Reading an antibody interface on a Bacillaceae PepSY domain-containing protein

The surface this antibody covers on its target, a PepSY domain-containing protein from Bacillaceae, spans several strands and neighboring loops. It mixes an exposed tryptophan and other nonpolar patches with arginines and aspartates. The binder is an Fv, a pair of heavy and light variable domains.

Target: MAWKKWLVGVAVGAAAVCAIRAASRPALLPPEKALAMAKQSLSGTRPIRGSWIQSAPERYEKNGLTYTVYRGGICRDDRDDEFWVNAYTGTIVDTKPL

Starting binder: VH: EVKLHQSGAELVNPGASVKISCKAPGYGLILGFIEWVKQRPGHGLEWIGEIFAFNGNTNYNEKFKDKATFTADTSSNTAYMQLSSLTSDDSAVYYCAKISAGYWGQGTTVTVSS VL: DIELTQSPSSMYASLGERVTITCKASQDIDDSLNWFQQKPGKSPKTLIYHTDKLMDGVPSRFSGSGSGQDYSLIISSLEFEDMGIYYCLQYDSVPRTFGGGTKLELK

The two are predicted to dock like this:
Amino acid sequence: MAWKKWLVGVAVGAAAVCAIRAASRPALLPPEKALAMAKQSLSGTRPIRGSWIQSAPERYEKNGLTYTVYRGGICRDDRDDEFWVNAYTGTIVDTKPL
Amino acid sequence: EVKLHQSGAELVNPGASVKISCKAPGYGLILGFIEWVKQRPGHGLEWIGEIFAFNGNTNYNEKFKDKATFTADTSSNTAYMQLSSLTSDDSAVYYCAKISAGYWGQGTTVTVSS
Amino acid sequence: DIELTQSPSSMYASLGERVTITCKASQDIDDSLNWFQQKPGKSPKTLIYHTDKLMDGVPSRFSGSGSGQDYSLIISSLEFEDMGIYYCLQYDSVPRTFGGGTKLELK
């Protein structure tokens, strides 16, 4: 689990600007938060009957880029979709019908 | 073209129980809803119910509430339906399906002997 | 439970003929209707989902239409492999229910 930020730094003549931003390493979103963001992004006209997300992140390639993603699914009454959501940002990387 | 794969035919005595398995090829298919359907000649198709394998929640058709029990083992990508207190009326072909996705198992024939 | 009434219950048709099968629901089902084909000794195969959407790998001669309570499956030009039984299914409410089937026999 990635650790969140801490505070670092001082600047001469710009001390007010030296608000020390902890050297933040990207932190993985909790899977449940990533799922909530994916559901919001993928909302449509049909209600979602169920959703799931895998808690272990995986690597996913799309358009020559590699992402760290959570794989999940949303189930509607008319069809189910699989999705890959960016594990750091919560943005949808890809979807496909099940 | 991967399909849901069901366990083989069963010949069982009245009053016994039988457990039918339905294996999905990957976790994406097993973690959503798996539905169960009964087909008898002359009685058409009947929806038995469904399980949401991710959390184990079930919805049963009231007709089958005392007959069928659904479970799932996500580590093996397998859903199960147990039929209890078997009678001749339970002799049928049973399908597992992801109906909205268009996936159907090959069917499992259950024959309850006299 | 929502009742689905299919018409006709059986029919004969010639190769190349346009075939229409109907499904009438006992109440408005909000386009929540699928069509399936079942050949003898085989499991069902979904053809159309959500009234008019063609499943991948299904020939384009199959189409669906309808709204409210009235739905149709259309085969624009019948082929030999289209023999079998056709079912509609509603998923607007629980329990899901099936039509009684339409047996399509080639002449």
């Amino acid at each position: 689990m990635a650790w969140k930020k801490w505070l670092v730094g001082v600047a001469v003549g710009a001390a007010a600007v030296c608000a020390i931003r902890a050297a933040s390493r990207p932190a993985l979103l909790p899977p449940e938060k990533a799922l909530a963001m994916a559901k919001q992004s993928l909302s449509g006209t049909r209600p979602i009957r169920g959703s799931w997300i895998q808690s272990a992140p995986e690597r996913y390639e799309k358009n020559g880029l590699t992402y760290t993603v959570y794989r999940g699914g949303i189930c509607r009454d008319d069809r189910d979709d699989e999705f890959w959501v960016n594990a750091y940002t919560g943005t949808i990387v890809d979807t496909k019908p099940l | 073209e991967v399909k849901l794969h069901q366990s083989g035919a069963e010949l069982v005595n009245p009053g016994a129980s039988v457990k039918i398995s339905c294996k999905a090829p990957g976790y994406g298919l097993i973690l959503g809803f798996i539905e169960w359907v009964k087909q008898r000649p002359g009685h058409g198709l009947e929806w038995i119910g469904e399980i949401f394998a991710f959390n184990g929640n079930t919805n049963y058709n009231e007709k089958f509430k005392d007959k069928a029990t659904f479970t799932a083992d996500t580590s093996s990508n397998t859903a199960y339906m147990q039929l209890s207190s078997l009678t001749s009326d339970d002799s049928a072909v049973y399908y597992c399906a992801k109906i909205s996705a268009g996936y159907w198992g090959q069917g499992t024939t259950v024959t309850v002997s006299s | 439970d929502i009742e689905l009434t299919q018409s006709p219950s059986s029919m004969y048709a010639s190769l190349g003929e346009r075939v229409t099968i109907t499904c009438k629901a006992s109440q408005d089902i909000d386009d929540s209707l699928n069509w399936f084909q079942q050949k003898p000794g085989k499991s069902p195969k979904t053809l159309i989902y959500h009234t008019d959407k063609l499943m991948d790998g299904v020939p384009s001669r199959f189409s669906g239409s309808g709204s409210g309570q009235d739905y149709s499956l259309i085969i624009s030009s019948l082929e030999f492999e289209d023999m079998g039984i056709y079912y509609c299914l509603q998923y607007d409410s629980v329990p899901r229910t099936f039509g009684g089937g339409t047996k399509l026999e080639l002449k």

Every structure and outcome here comes from calculation, and none has been measured. Binder residues carry H: for the heavy chain or L: for the light, numbered sequentially along each chain and not by an antibody scheme. Residues without a prefix belong to the target. Each design is compared with the parent sequence, the best one so far.

What happens when H:Ile99 in CDR-H3 becomes Tyr? Prediction: the design comes out about level with the parent sequence, which stays. Neither side chain holds a steady contact with the target, and H:Leu29 and H:Tyr103 both slip off Leu98.

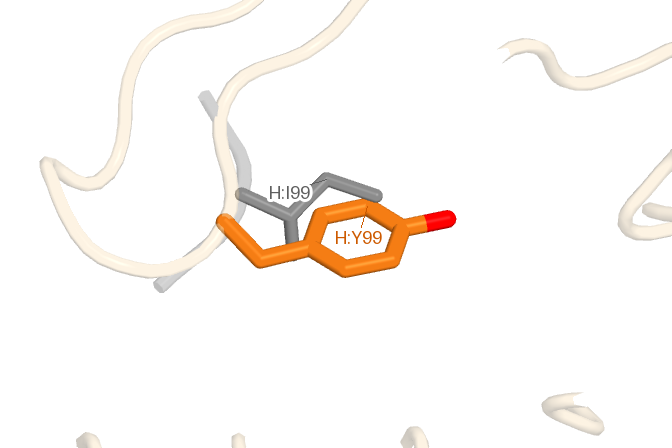
H:Ile99 to Tyr, with no target residue near enough to draw; close-ups show old side chains in gray, new ones in orange and target residues in blue. Throughout, dashed lines are the polar contacts of just the one model drawn; a bond that most other predictions lack is treated as absent in the text.

How does H:Ser100 to His in CDR-H3 fare alongside L:Ser32 to Trp in CDR-L1? Prediction: the calculation strongly disfavors the pair. The serines lay against Asp78 and hydrogen-bonded to Arg46, respectively. The mutant cannot be placed reliably, so crowding by either ring is only a guess.

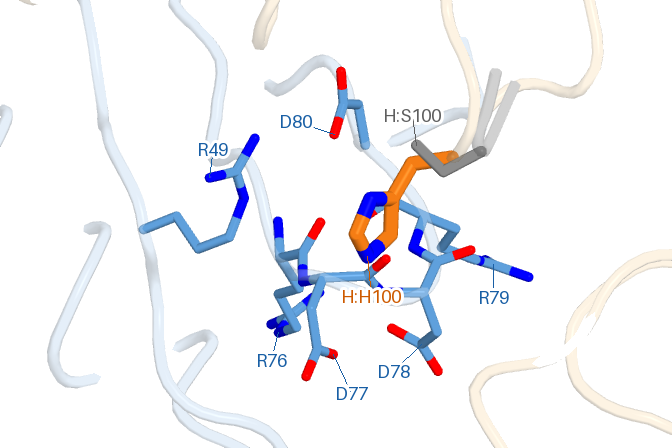
H:Ser100 to His, overlaid on the parent pose near Asp77, Asp78 and Arg79.

What about H:Gly28 to Pro in CDR-H1 with L:Arg96 to Asp in CDR-L3? Prediction: this design comes out far behind. The glycine only grazed Trp52, Glu82 and Leu98, while the arginine sat near the like charge of Arg49. Reversing that charge looks sensible, but no dependable pose emerges.

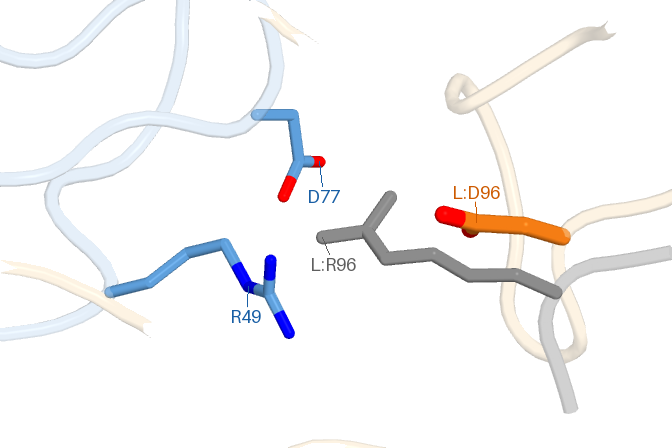
L:Arg96 to Asp, with Arg49 and Asp77.

And H:Gly28 to Pro alone? Prediction: it too falls far behind, with its placement uncertain. The proline is therefore enough to cause a large setback, leaving the effect of L:Asp96 unknown. The loop may need a backbone shape that glycine allows and proline forbids.

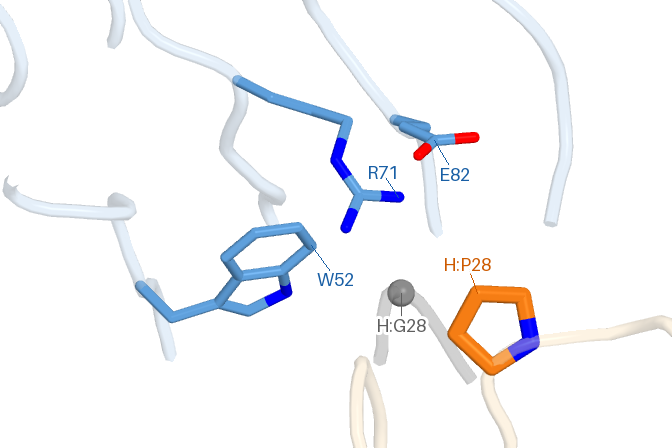
H:Gly28 to Pro, with Trp52, Arg71 and Glu82.

What does H:Ile30 to Pro do in the same loop? Prediction: it is heavily disfavored. The isoleucine had no lasting target contact and the mutant has no trustworthy pose, so contacts offer no explanation. Proline may distort the loop that positions its neighbors.

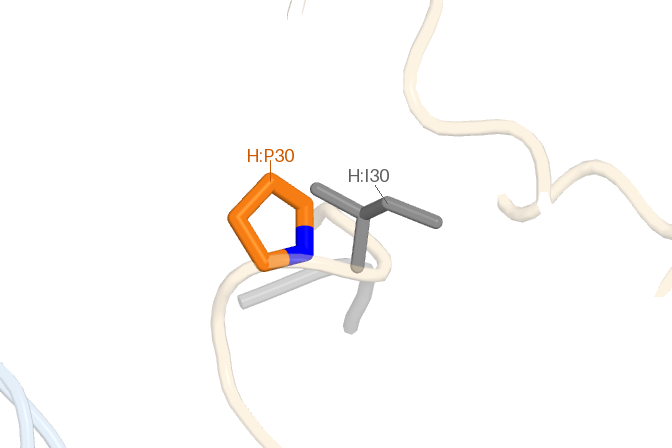
H:Ile30 to Pro, with no target residue near enough to draw.

Suppose H:Tyr27 in CDR-H1 becomes Val and L:Ser32 becomes Ala? Prediction: the calculation finds little difference, and the parent sequence stays. Valine still rests on Gln54 and Arg71 but gives up the tyrosine's contact with Trp52 and hydrogen bond to Arg71. Alanine loses the bond to Arg46, and H:Leu29 leaves Leu98. Those hydrogen bonds appear dispensable here.

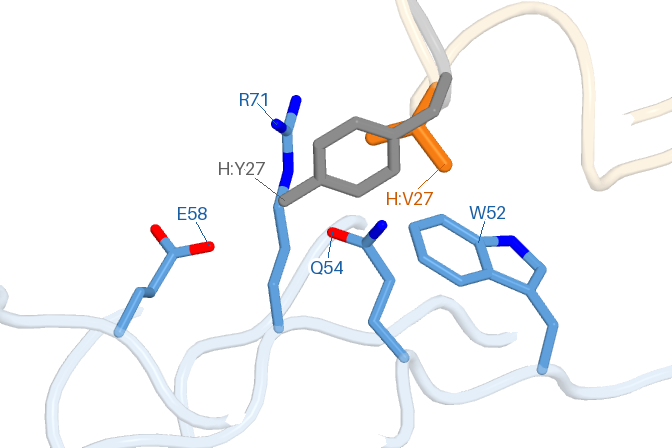
H:Tyr27 to Val, with Trp52, Gln54, Glu58 and Arg71.

What follows from H:Phe52 to Tyr in CDR-H2 plus L:Tyr49 to Ile in the framework? Prediction: the design comes out far behind. The phenylalanine lay across Gly50, Ser51 and Cys75, while the framework tyrosine made no steady target contact. An added hydroxyl might fit that close packing poorly, but without a reliable pose either mutation could be responsible.

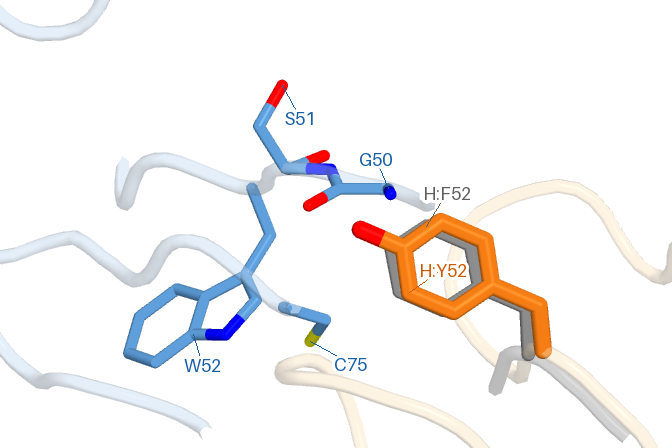
H:Phe52 to Tyr, overlaid on the parent pose near Gly50, Ser51, Trp52 and Cys75.

How do H:Leu29 to Ser and H:Leu31 to Phe fare in CDR-H1? Prediction: they are disfavored. The leucines gave nonpolar cover to Leu98 and Trp52, respectively. One replacement is small and polar, the other bulkier, and the uncertain pose cannot show which matters.

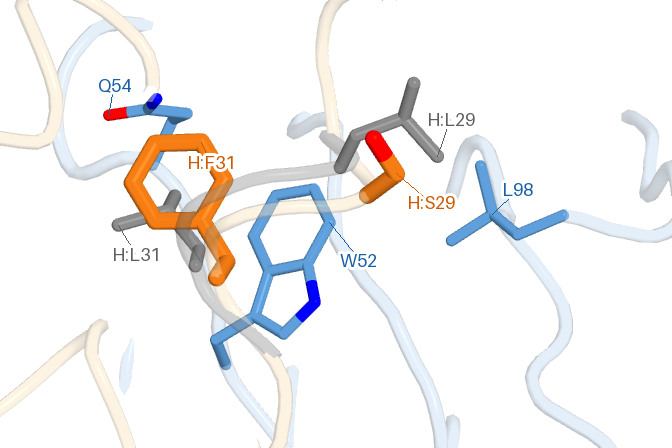
H:Leu29 to Ser and H:Leu31 to Phe, with Trp52, Gln54 and Leu98.

What of H:Phe54 to Tyr in CDR-H2 with H:Ser100 to Asp? Prediction: the pair trails by a wide margin. The phenylalanine leaned on Trp52 and the serine on Asp78. A new negative charge could be repelled by that acidic loop, though the mutant yields no firm pose to test the idea.

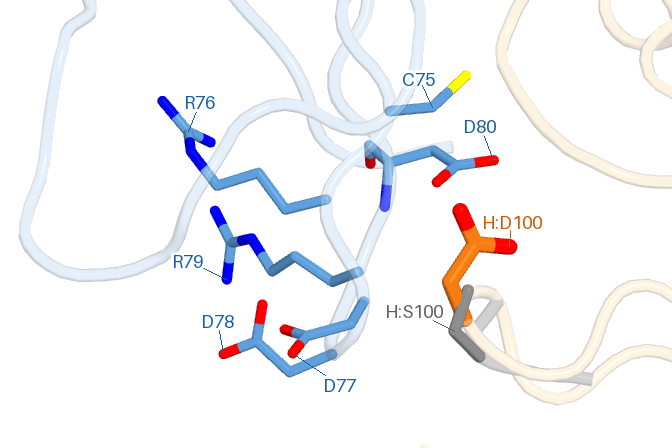
H:Ser100 to Asp, overlaid on the parent pose near Asp77, Asp78 and Asp80.

What happens with L:Ser32 to Leu and, in CDR-L3, L:Tyr91 to Pro? Prediction: the design comes out ahead and becomes the parent sequence. Leucine trades the hydrogen bond to Arg46 for packing against Arg46 and Asp78. Proline only brushes Asp77, where tyrosine covered Asp77 and Asp78. H:Lys98 loses its salt bridge to Asp80, and H:Ser100 leaves Asp78. The carbon stems of charged residues may suit leucine, but neither mutation can claim the gain alone.

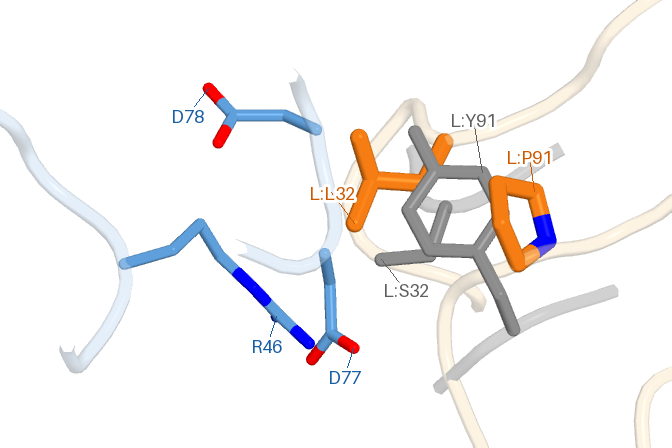
L:Ser32 to Leu and L:Tyr91 to Pro, with Arg46, Asp77 and Asp78.

How does H:Phe33 to Arg in CDR-H1 turn out? Prediction: the calculation disfavors it sharply. The ring packed against Arg49 and Cys75, whereas arginine forms a salt bridge with Asp80 and a hydrogen bond to the Arg76 backbone. H:Phe52 also lifts off Gly50 and Ser51, although H:Phe54 reaches Gly50. The new polar contacts apparently cannot replace the aromatic packing.

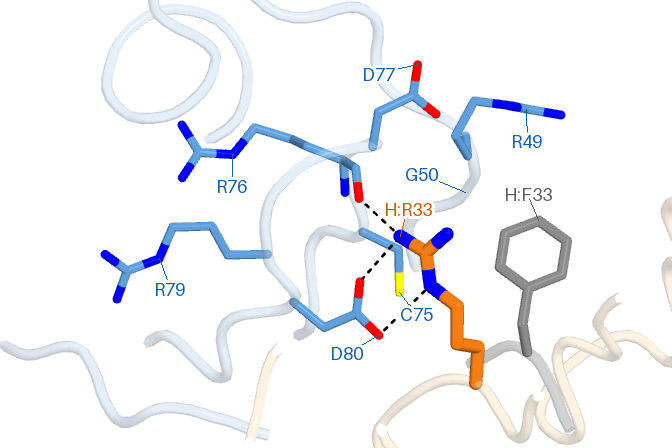
H:Phe33 to Arg, with Arg49, Cys75, Arg76 and Asp80.

Suppose H:Ser100 becomes Arg and L:Asp92 in CDR-L3 becomes Glu? Prediction: the design lands far behind. In this parent sequence the serine hydrogen-bonds to the Asp77 backbone and touches Arg79; arginine instead lies against Asp77 and Asp78. Glutamate loses the aspartate's salt bridge and backbone hydrogen bond to Arg46, and L:Arg96 loses a salt bridge to Asp77. New contacts from L:Leu32 and L:His50 seem not to compensate, suggesting that reach matters as well as charge.

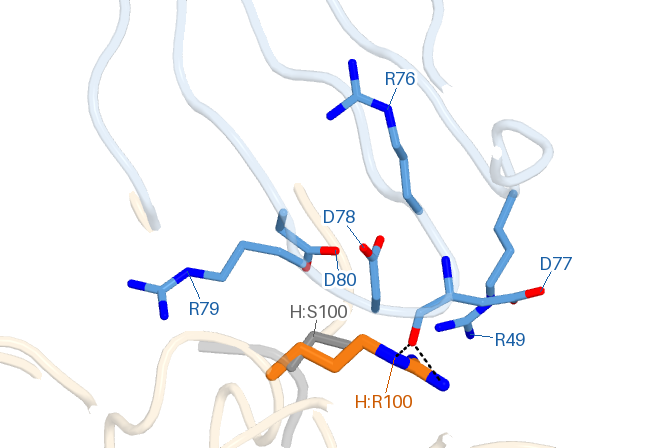
H:Ser100 to Arg, with Asp77, Asp78 and Arg79.

What about H:Tyr27 to Leu with L:Leu32 to Phe? Prediction: the pair is disfavored. The tyrosine by now only skims Arg71, and its replacement rests on Gln54. Phenylalanine keeps Arg46 and Asp78 and adds Asp77. H:Lys98 regains its salt bridge to Asp80, but L:Arg96 loses its own to Asp77, perhaps because the ring intrudes.

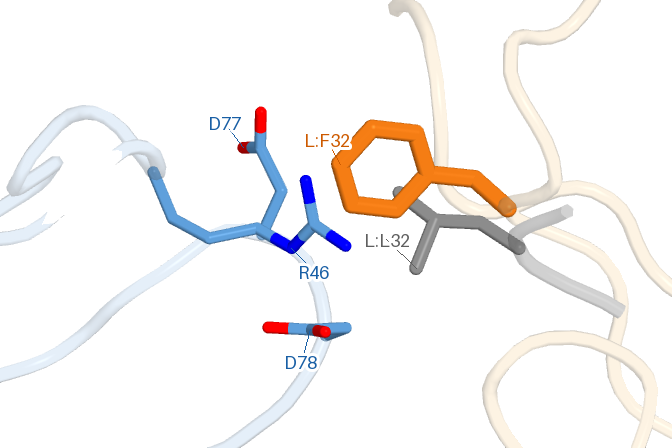
L:Leu32 to Phe, with Arg46, Asp77 and Asp78.

What do H:Gly102 to Arg and H:Tyr103 to Phe do in CDR-H3? Prediction: the calculation favors them, and both are carried forward. Arginine lightly touches Leu98, where glycine had no steady contact, and phenylalanine packs against that leucine, which tyrosine only grazed. Better cover of this terminal residue may explain the pair's gain.

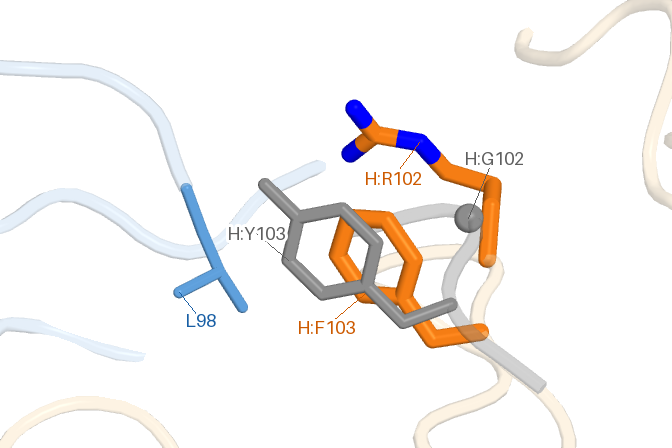
H:Gly102 to Arg and H:Tyr103 to Phe, with Leu98.

How does H:Lys98 to Arg in CDR-H3 fare with L:Asp30 to Trp in CDR-L1? Prediction: it comes out behind. The lysine's faint contact with Asp80 and the aspartate's salt bridge to Arg46 both vanish, and neither newcomer settles on the target. H:Leu29 also leaves Leu98. The lost charge pair is a plausible cause, though not an isolated one.

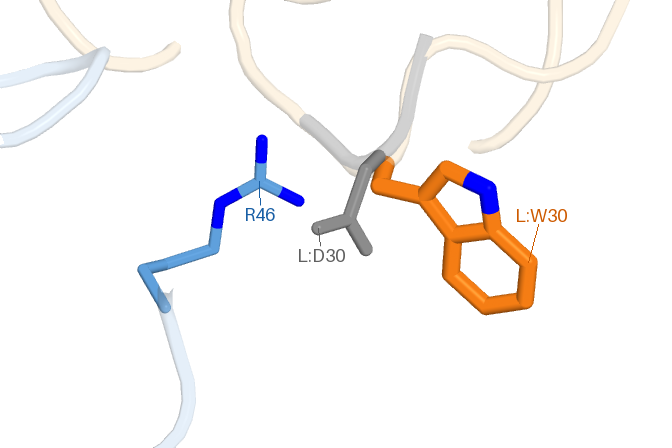
L:Asp30 to Trp, with Arg46.

What follows from H:Leu29 to Ile and H:Phe33 to Met? Prediction: the design is disfavored by a large margin. The old residues packed on Leu98 and on Arg49 and Cys75, respectively, and the mutant has no credible pose. Methionine, like arginine, lacks the flat ring that H:33 may need, but isoleucine could contribute too.

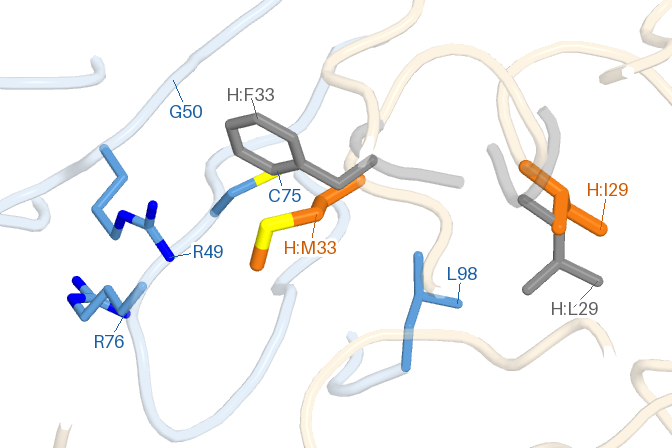
H:Leu29 to Ile and H:Phe33 to Met, with Arg49, Cys75 and Leu98.

What does H:Ile99 to Tyr do in the current parent sequence? Prediction: it comes out ahead and is kept. Isoleucine made no steady contact, but tyrosine now packs against Asp80 and Leu98. H:Tyr27 gains a hydrogen bond to Glu58, H:Leu31 reaches Gln54 and H:Phe52 reaches Trp52, while H:Leu29 releases Leu98. The same mutation made little difference earlier, so the intervening mutations probably bring its ring within reach of the target.

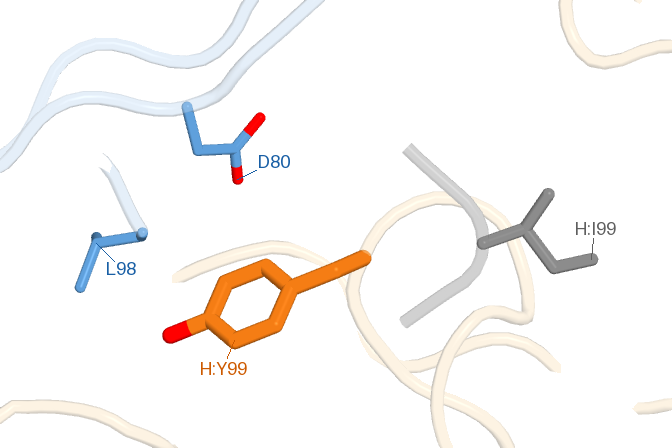
H:Ile99 to Tyr, with Asp80 and Leu98.

And H:Leu31 to His with H:Asn59 to Ser in CDR-H2? Prediction: the pair falls behind. Histidine keeps Trp52 but loses Gln54, and serine drops the asparagine's slight contact with Arg49. H:Ile30 picks up Trp52, yet H:Tyr27 loses Gln54 and its bond to Glu58, suggesting a less snug CDR-H1.

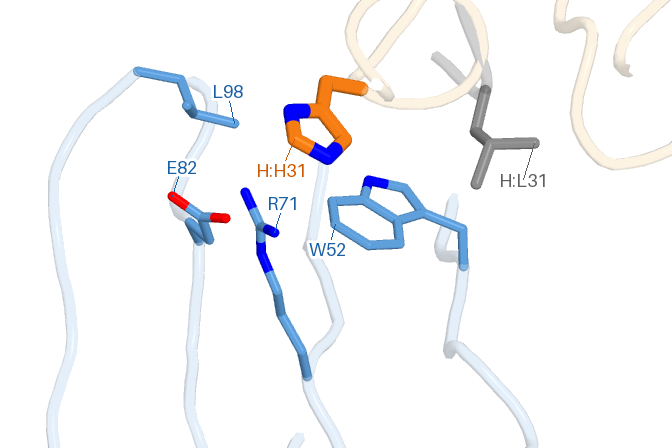
H:Leu31 to His, with the parent overlaid on the new pose near Trp52, Arg71, Glu82 and Leu98.

The best design overall combines L:Ser32 to Leu, L:Tyr91 to Pro, H:Gly102 to Arg, H:Tyr103 to Phe and H:Ile99 to Tyr. It comes out far ahead of the start in the prediction, with a confidently modelled interface.

Final binder: VH: EVKLHQSGAELVNPGASVKISCKAPGYGLILGFIEWVKQRPGHGLEWIGEIFAFNGNTNYNEKFKDKATFTADTSSNTAYMQLSSLTSDDSAVYYCAKYSARFWGQGTTVTVSS VL: DIELTQSPSSMYASLGERVTITCKASQDIDDLLNWFQQKPGKSPKTLIYHTDKLMDGVPSRFSGSGSGQDYSLIISSLEFEDMGIYYCLQPDSVPRTFGGGTKLELK

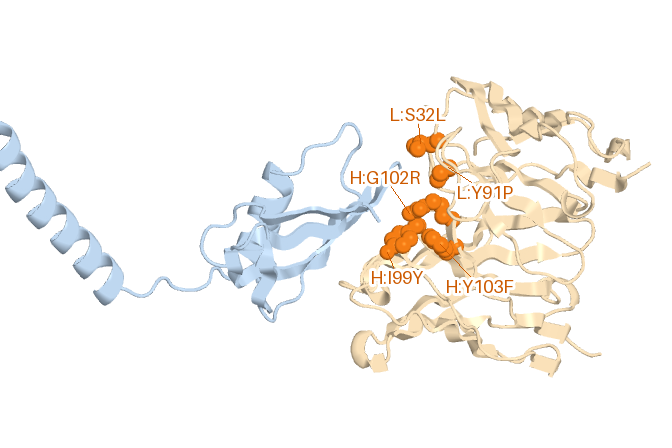
The whole final complex, with the target pale blue, the binder pale orange and side chains that differ from the start as orange spheres.

Against this target, the predictions favor nonpolar cover over the strands: phenylalanines at H:33, H:52 and H:54 spanning Arg49 to Ile53 and Cys75, and leucine at H:31 on Trp52 and Gln54. Near Leu98 they favor tyrosine at H:99, once H:Arg102, H:Phe103 and the light-chain mutations are present; that arginine ends up hydrogen-bonded to the Leu98 backbone. Around the charged loops they favor aspartates at L:30 and L:92 for Arg46, leucine at L:32 together with proline at L:91, and a small serine at H:100, with L:Arg96 bridging to Asp77.

The clearest things to avoid, each tested alone, are proline at H:28 or H:30 and arginine at H:33. Aromatic rings at L:32 and larger or charged side chains at H:100 are also disfavored, though only ever seen alongside another mutation.